# Mutating a nanobody against a Pseudoalteromonas STAS/SEC14 protein

The target was a STAS/SEC14 domain-containing protein from an unclassified Pseudoalteromonas.

Target sequence: MFKPHGEWFYKISPPCVFIEFRGCVNKEAFVDFTNKIADEITGNSIKNLHHLIINVKQFELATAESVHIAKAYFETVKSRGYKQVDYVAPNSVAQSLIESVWKDSGLKVTFHKDINSFLEINPQCEEMRAWLESAT

Starting nanobody, numbered sequentially rather than by an antibody scheme: QVQLQESGGGLVQAGGSLRLSCAASGSTFIFRRMGWYRQAPGKLRELVAAIKFNGSTKYADSVKGRFTISRDNAKNTVYLQMNSLKAEDTAVYYCNAELAGLGPPIKYWGQGTQVTVSS

The two are predicted to dock like this:
């Protein structure tokens, strides 16, 4: 087992889950992320989560192993009740990777150039601007 | 579609040993927790042993020192080595696995394997 590599941050503000991935994310970091967020949801009895917002401005790469795991993991997202997925600031390599990860999920994934573009379409998320910008 | 397949159950004399295996198929998931539960006739299903992805373990008091749980993360397989078996260990043993996620953990169960300990 390798040590976690890459960084992740999240904030839950129902119905939204905001996530940031930075750097080169390996399998161990992804598994740690999934465990931490599940513990918070369960421990606080959080319900009615429908919208994922994932900031990838500082994301560089994911290992092939972590991509395989992410594909399987994200295939469960629709059955959990999520209906909308937005990615913020992917580079072209990241966008291709993300499209591969979500290919068989049954969910529409929308890409936004930056935080401003995302908030123009999703003004209900405006109060999260400071969090989205500080995570960069 | 995740399926858990148990094996290794059967009939054994008291004092004997059995090794149960449970393999998960149909996904590349890394389960945060895998384990074994058992249910004897007329009793509630009870935890026997559990093991987390990081290797930490938990055992029911009634099996401590006699049973050992282990997992092979590469094979998505959990094992239960059962030594010094007693008649009261007779039960159907169920494999369980939990998947962390963006909601309540998803729990998967096997169909069960019978363990019968004759006195």
């Amino acid at each position: 087992m390798f040590k976690p590599h890459g960084e992740w941050f999240y904030k839950i503000s129902p119905p939204c889950v905001f996530i940031e991935f930075r750097g080169c994310v390996n399998k161990e970091a992804f598994v740690d992320f999934t465990n931490k967020i599940a513990d918070e949801i369960t421990g606080n009895s959080i319900k009615n989560l429908h919208h994922l917002i994932i900031n990838v401005k500082q994301f560089e790469l994911a290992t092939a192993e972590s991509v395989h795991i992410a594909k399987a993991y994200f295939e469960t997202v629709k059955s959990r009740g999520y209906k909308q997925v937005d990615y913020v600031a992917p580079n072209s390599v990241a966008q291709s990777l993300i499209e591969s990860v979500w290919k068989d999920s049954g969910l529409k994934v929308t890409f936004h150039k930056d935080i401003n573009s995302f908030l123009e379409i999703n003004p209900q998320c405006e109060e999260m601007r400071a969090w989205l910008e500080s995570a960069t | 579609q995740v399926q858990l397949q148990e094996s290794g159950g059967g009939l054994v004399q008291a004092g004997g040993s059995l090794r149960l295996s449970c393999a998960a198929s149909g996904s590349t998931f890394i389960f945060r927790r895998m384990g074994w539960y058992r249910q004897a006739p007329g009793k509630l299903r009870e935890l026997v042993a559990a093991i987390k992805f990081n290797g930490s373990t938990k055992y029911a008091d009634s099996v401590k020192g006699r049973f050992t749980i282990s997992r092979d993360n590469a094979k998505n397989t959990v094992y239960l080595q059962m030594n010094s078996l007693k008649a009261e260990d007779t039960a159907v043993y169920y494999c369980n696995a939990e998947l962390a996620g963006l909601g309540p953990p998803i729990k998967y169960w096997g169909q069960g394997t019978q363990v019968t300990v004759s006195s």

All structures and binding outcomes here were predicted by computation, and none was measured.

## 1. Position 103

The first variant put aspartate in place of the nanobody's Gly103, a CDR3 residue that grazed target Ala38, Ile41 and Arg80. Predicted binding was much weaker, so the starting design remained the baseline. No reliable binding pose emerged. Possibly the loop needed glycine's flexibility or had no room for a charged side chain.

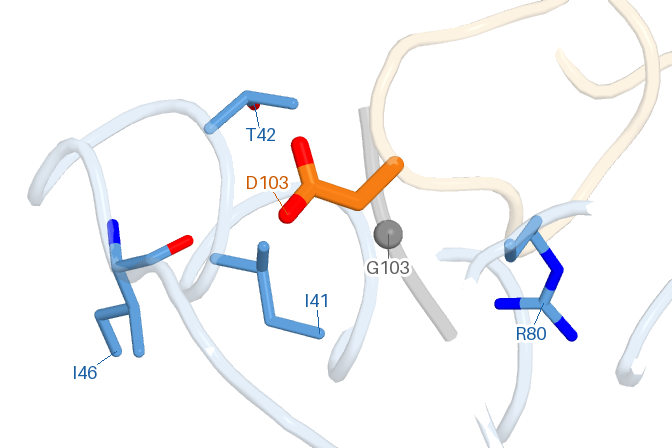
Aspartate (orange, new) in place of Gly103 (gray, old), with target Ile41, Thr42, Ile46 and Arg80 (blue). Throughout, dashed lines are the polar contacts of just the one model drawn; a bond that most other predictions lack is treated as absent in the text.

## 2. Position 105

Valine went in place of CDR3's Pro105, which only brushed target Thr42. Predicted binding improved, making this the baseline. Val105 formed a backbone hydrogen bond to Thr42, plausibly using the amide hydrogen that proline lacks. That apparently outweighed some lost packing by binder Phe29, Ile30 and Ala100.

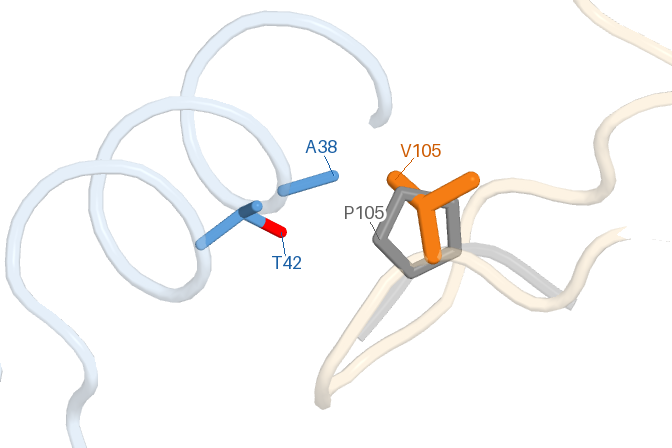
Valine in place of Pro105, with target Ala38 and Thr42.

## 3. Position 102

Next came valine in place of Leu102 in CDR3. The leucine sat against target Ile37, Leu52, Tyr73, Phe74 and Tyr82, with a backbone hydrogen bond to Tyr82. Predicted binding was essentially unchanged, and leucine stayed. Valine kept the bond and traded target Tyr73 and Phe74 for Phe33, suggesting that this hydrophobic pocket accepted different nonpolar shapes.

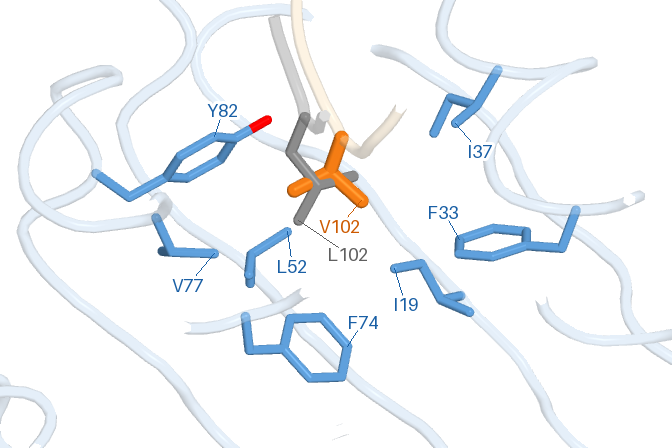
Valine in place of Leu102, with target Phe33, Ile37, Leu52 and Tyr82.

## 4. Positions 52, 100 and 102

This variant combined aspartate in place of Lys52, leucine in place of Ala100 and proline in place of Leu102. Lys52, in CDR2, had no lasting target contact. In CDR3, Ala100 skimmed target Thr34, Asn35, Ala38, Tyr73 and Arg80, while Leu102 occupied the pocket.

The result was a poorer predicted binder and was dropped. Leu100 packed against target Val31, Thr34 and Tyr73, but Pro102 rested on target Phe33 and Thr34, and the backbone bonds to target Tyr82 and Thr42 disappeared. Those losses may explain the decline, though no single mutation could be blamed.

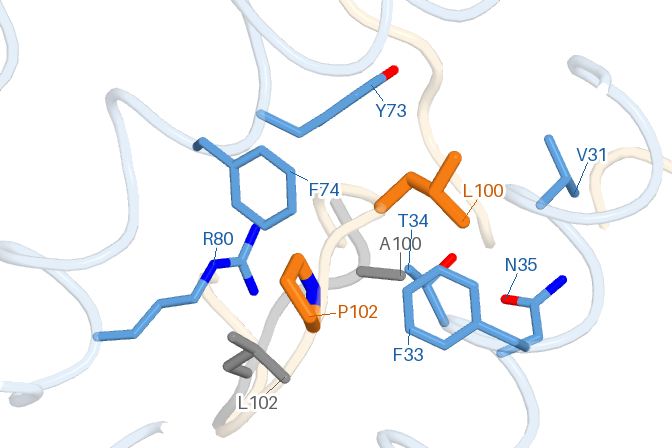
Proline in place of Leu102 and leucine in place of Ala100, with target Val31, Phe33, Thr34 and Tyr73.

## 5. Position 53

Tyrosine was tried in place of Phe53, a CDR2 residue lying against target Lys27 and Val31. Predicted binding stayed about level, so the baseline held. The ring kept Val31 but lost Lys27, and the added hydroxyl seemed to offer little.

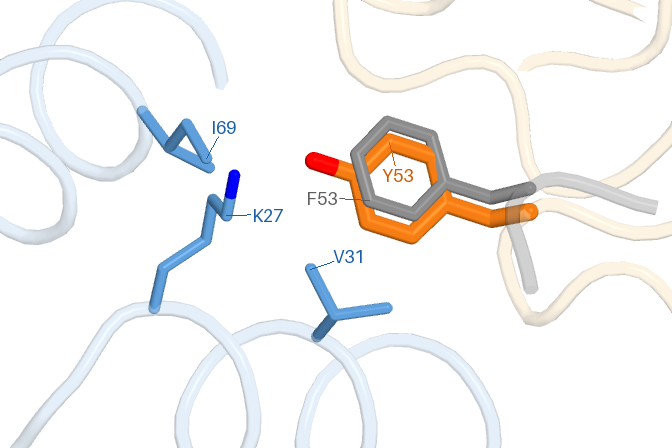
Tyrosine in place of Phe53, with target Lys27, Val31 and Ile69.

## 6. Positions 32, 54 and 56

The mutations were tyrosine in place of Arg32, serine in place of Asn54 and aspartate in place of Ser56. In CDR1, Arg32 contacted target Asn35 and formed a salt bridge with Asp39. In CDR2, Asn54 grazed target Met1, and Ser56 had no consistent partner.

Predicted binding was about the same, and none was kept. Tyr32 and Asp56 made no stable contact, and Ser54 still only grazed Met1. New packing by binder Ile30 on target Lys27 and Val31, and binder Phe31 on target Phe30, may have offset the lost salt bridge.

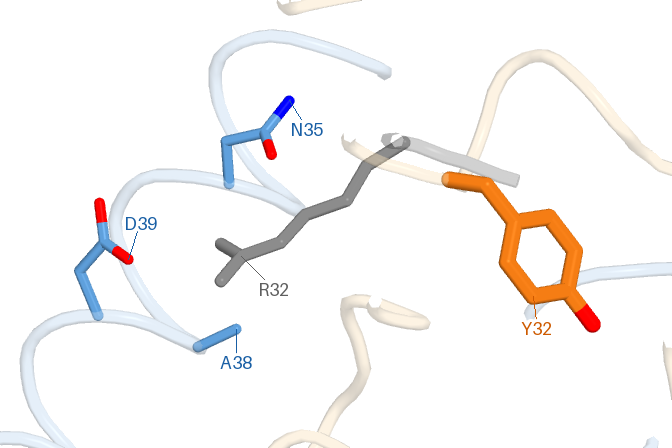
Tyrosine in place of Arg32, with target Asn35, Ala38 and Asp39.

## 7. Positions 52 and 99

Aspartate in place of Lys52 was paired with glutamate in place of Leu99. Lys52 lacked a steady partner, while CDR3's Leu99 lightly touched target Thr76 and Arg80. Predicted binding was stronger, and both mutations entered the baseline.

Glu99 formed a salt bridge with Arg80, and binder Phe29 gained packing on target Tyr73. Asp52 found no partner, so the new charge pair was the likelier explanation, although neither mutation was tested alone.

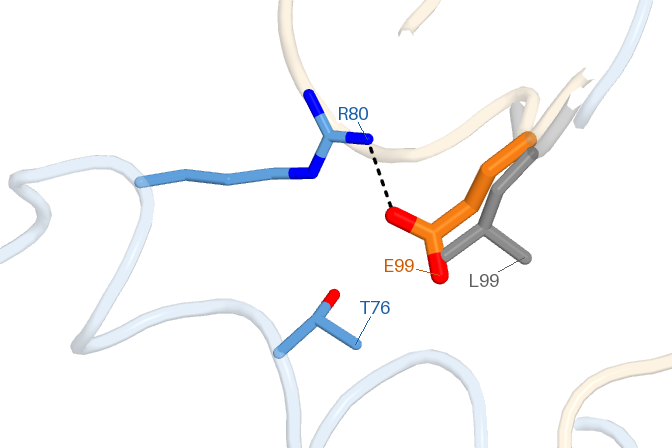
Glutamate in place of Leu99, with target Thr76 and Arg80.

## 8. Position 102

Proline went in place of Leu102 by itself, replacing a side chain whose pocket contacts now included target Val77. Predicted binding was reduced, and leucine was retained. Pro102 touched target Tyr73, Val77 and Arg80 and kept the Tyr82 backbone bond, but no longer reached Ile37, Leu52 or Phe74. Binder Val105 also lost its bond to target Thr42. In this version of the loop, proline seemingly gave up contacts without enough in return.

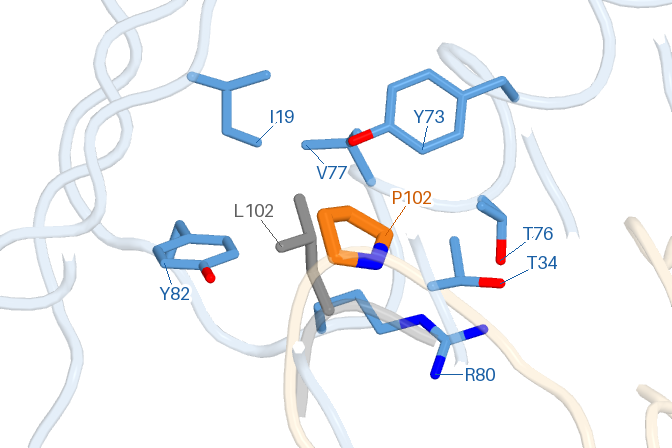
Proline in place of Leu102, with target Tyr73, Val77, Arg80 and Tyr82.

## 9. Position 105

This variant restored proline in place of Val105, whose backbone was hydrogen-bonded to target Thr42. It was a far poorer predicted binder, so valine stayed. Proline made only glancing contact with Thr42. Together with variant 2, this suggested that an available backbone amide mattered here.

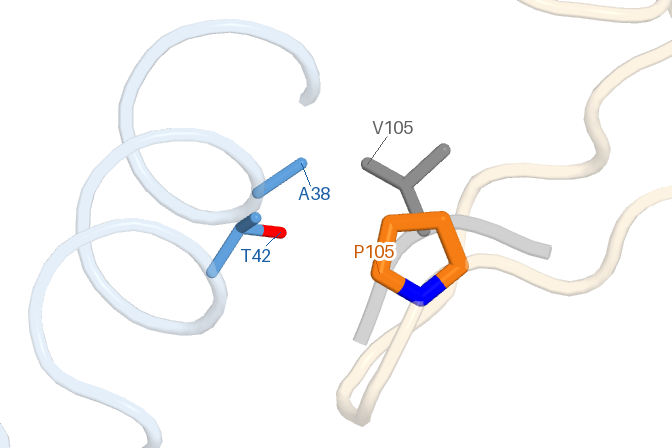
Proline in place of Val105, with target Ala38 and Thr42.

## 10. Positions 53, 100 and 102

Tyrosine in place of Phe53 joined leucine in place of Ala100 and proline in place of Leu102. Phe53 had rested on target Lys27 and Val31, Ala100 had brushed target Thr34, Asn35, Ala38 and Tyr73, and Leu102 had filled the pocket. Predicted binding improved, and all three were carried forward.

The nanobody shifted. Tyr53 met target Val31 and Ile69, and Leu100 met target Thr34 and Tyr73. Pro102 lay against target Tyr73, Val77, Arg80 and Tyr82, with a backbone bond to Arg80. Since proline alone had hurt, its effect apparently depended on its companions. Leu100 had not been enough in variant 4, which lacked only Tyr53 and Glu99, so the wider combination probably favored the new pose.

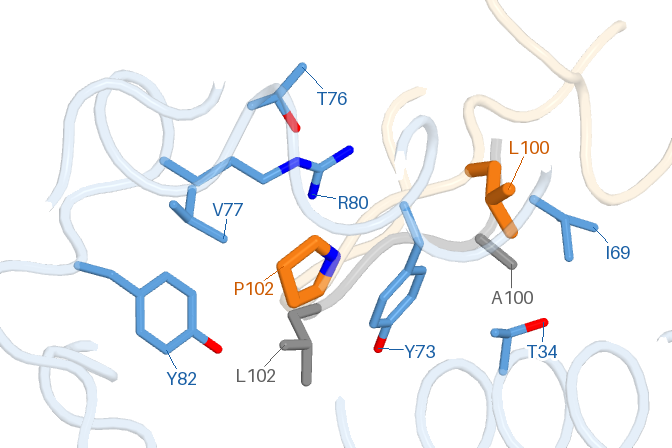
Proline in place of Leu102 and leucine in place of Ala100, with target Thr34, Tyr73, Val77, Arg80 and Tyr82.

## 11. Position 52

Glutamate was put in place of Asp52, which by now hydrogen-bonded to target Asn35. Predicted binding weakened, and aspartate remained. Glu52 scarcely touched Asn35, and neighboring binder Asn54 lost its packing and hydrogen bond with target Glu28. With the charge unchanged, the extra methylene probably disturbed the fit of CDR2.

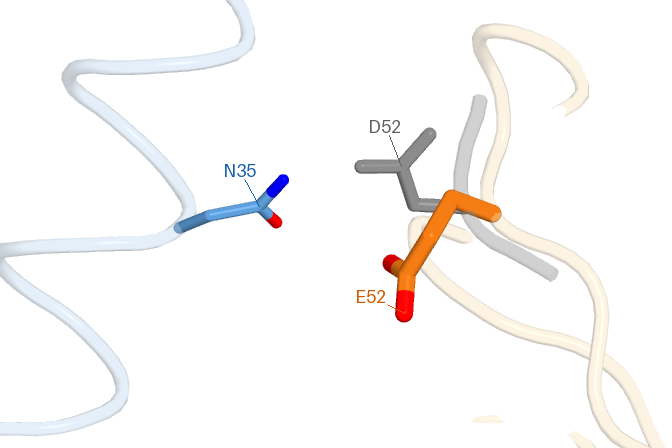
Glutamate in place of Asp52, with target Asn35.

## 12. Position 32

Tyrosine in place of Arg32 was now tried alone. The arginine had a hydrogen bond to target Asn35, packing against Ala38 and a salt bridge with Asp39. The variant was a better predicted binder and became the baseline.

Tyr32 itself held no steady contact, but the pose moved again and binder Phe31 settled onto target Phe30, Val31 and Thr34. The benefit was probably indirect, with this packing outweighing the loss of arginine's contacts and some made by binder Ile30, Asp52 and Tyr53. Phe31 had also gained contact in variant 6, though without a net benefit in that setting.

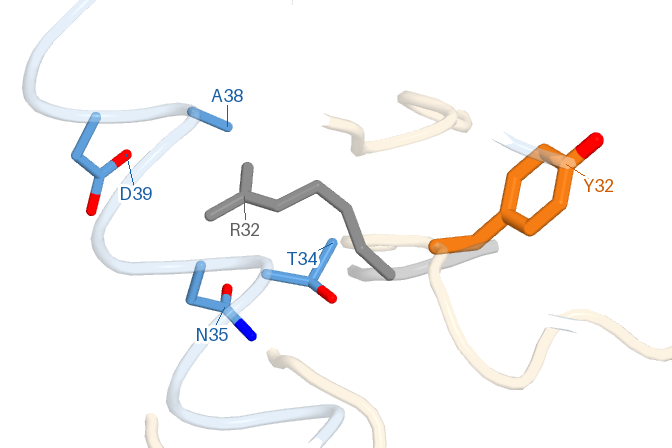
Tyrosine in place of Arg32, with target Thr34, Asn35, Ala38 and Asp39.

## 13. Position 102

Leucine returned in place of Pro102, which touched target Tyr73 and Val77 and made a backbone bond to Tyr82. Predicted binding was reduced, so proline stayed.

Leucine refilled the pocket and binder Val105 regained its bond to target Thr42, so the local contacts did not explain the result. The cost may have arisen elsewhere: binder Phe31 lost target Val31 and Thr76, and binder Asp52 lost its packing on target Asn35.

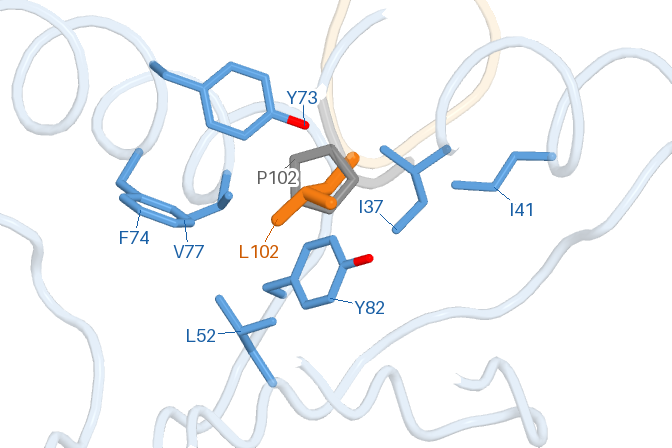
Leucine in place of Pro102, with target Ile37, Leu52, Tyr73, Phe74, Val77 and Tyr82.

## 14. Positions 100, 104 and 105

CDR3 received aspartate in place of Leu100 and tyrosine in place of both Pro104 and Val105. Leu100 had leaned on target Asn35 and Ala38 and, like Pro104, made a backbone bond to target Arg80. Val105 had only skimmed target Ala38, Thr42 and Arg80.

Predicted binding was far weaker, and the baseline stood. The nanobody could not be placed with confidence. A charge at a packing position or bulky rings in the loop could each have been responsible.

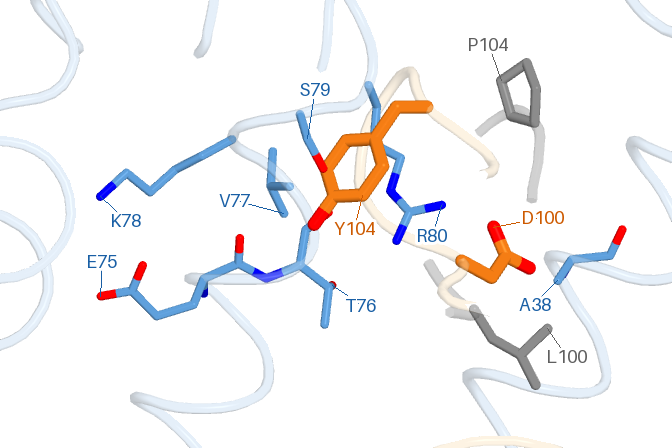
Aspartate in place of Leu100 and tyrosine in place of Pro104, laid onto the baseline pose, with target Ala38, Thr76, Val77 and Arg80.

## 15. Position 100

Alanine went back in place of Leu100, shortening the side chain that lay against target Asn35 and Ala38. Predicted binding was greatly reduced, and leucine was kept. Ala100 retained the backbone bond to target Arg80 but packed on Thr34 instead. Binder Asp52, Tyr53 and Asn54 lost interactions with target Asn35, Lys27 and Glu28, respectively. Leucine's bulk therefore seemed to support the placement of CDR2 as well.

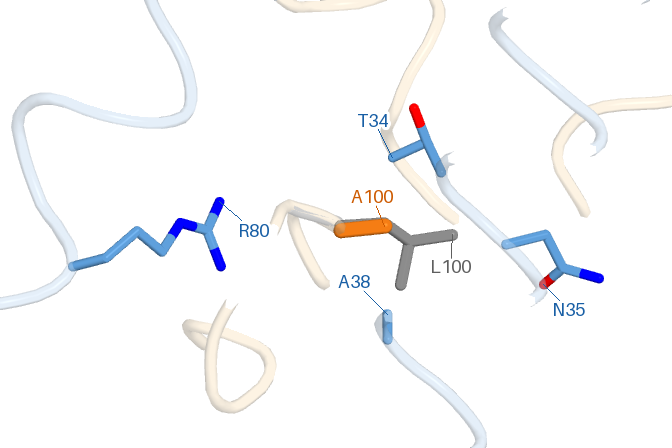
Alanine in place of Leu100, with target Thr34, Asn35, Ala38 and Arg80.

## 16. Positions 53, 103 and 105

This variant had phenylalanine in place of Tyr53, aspartate in place of Gly103 and proline in place of Val105. Tyr53 had packed against target Lys27 and Val31. Gly103 had grazed target Ile41 and Arg80, and Val105 target Ala38, Thr42 and Arg80.

It was a much poorer predicted binder and was discarded, with no dependable pose to inspect. The CDR3 mutations were the likelier causes, since each had been very damaging alone, whereas the aromatic exchange had made little difference in variant 5.

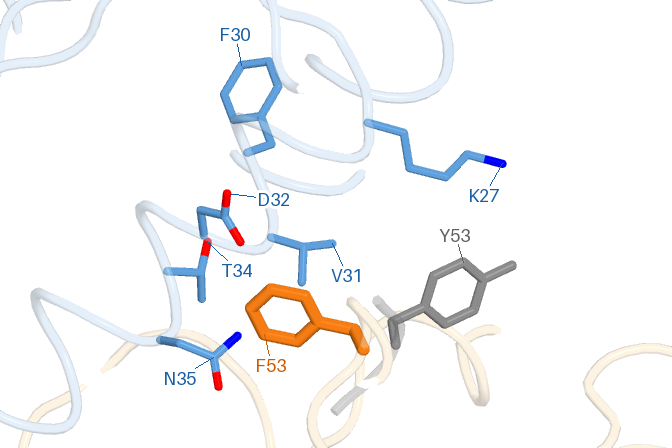
Phenylalanine in place of Tyr53, laid onto the baseline pose, with target Lys27, Phe30, Val31 and Asn35.

## What the predictions favored

Variant 12 was the best design overall and a far better predicted binder than the start. It carried Tyr32, Asp52, Tyr53, Glu99, Leu100, Pro102 and Val105, and its interface was modelled with confidence.

Final sequence: QVQLQESGGGLVQAGGSLRLSCAASGSTFIFYRMGWYRQAPGKLRELVAAIDYNGSTKYADSVKGRFTISRDNAKNTVYLQMNSLKAEDTAVYYCNAEELGPGPVIKYWGQGTQVTVSS

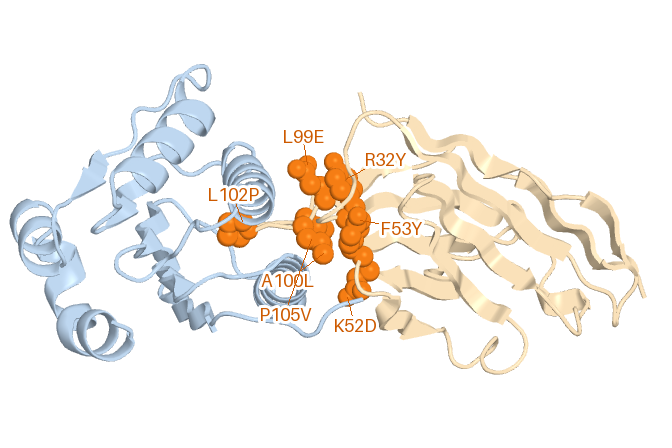
The final complex, with the target in pale blue, the nanobody in pale orange and its mutated side chains as orange spheres.

The predictions favored aromatic and nonpolar side chains against the target's helices. Binder Phe31 lay among target Phe30, Val31, Thr34, Ile69, Ala72, Tyr73 and Thr76, supported by binder Ile30 on target Ile69 and binder Tyr53 on target Lys27 and Val31. Polar contacts accompanied this patch: binder Arg33 engaged target Asn35 and Asp39, while binder Asn54 hydrogen-bonded to target Glu28 and Asp32.

CDR3 centered on target Arg80, with a salt bridge from binder Glu99, backbone bonds from positions 99, 100 and 104, and packing from Ile106. The favored loop had an acid at 99, leucine's bulk at 100, glycine at 103 and valine at 105. Position 102 suited nonpolar residues, with leucine or valine preferred early and proline once the surrounding mutations were present. Tyrosine at binder position 32 likewise helped only in the later setting.

The predictions argued against aspartate at 103, proline at 105 and, in the final background, alanine at 100 or glutamate at 52. They also favored retesting mutations as their surroundings changed, since the fullest pocket did not always give the strongest predicted binding.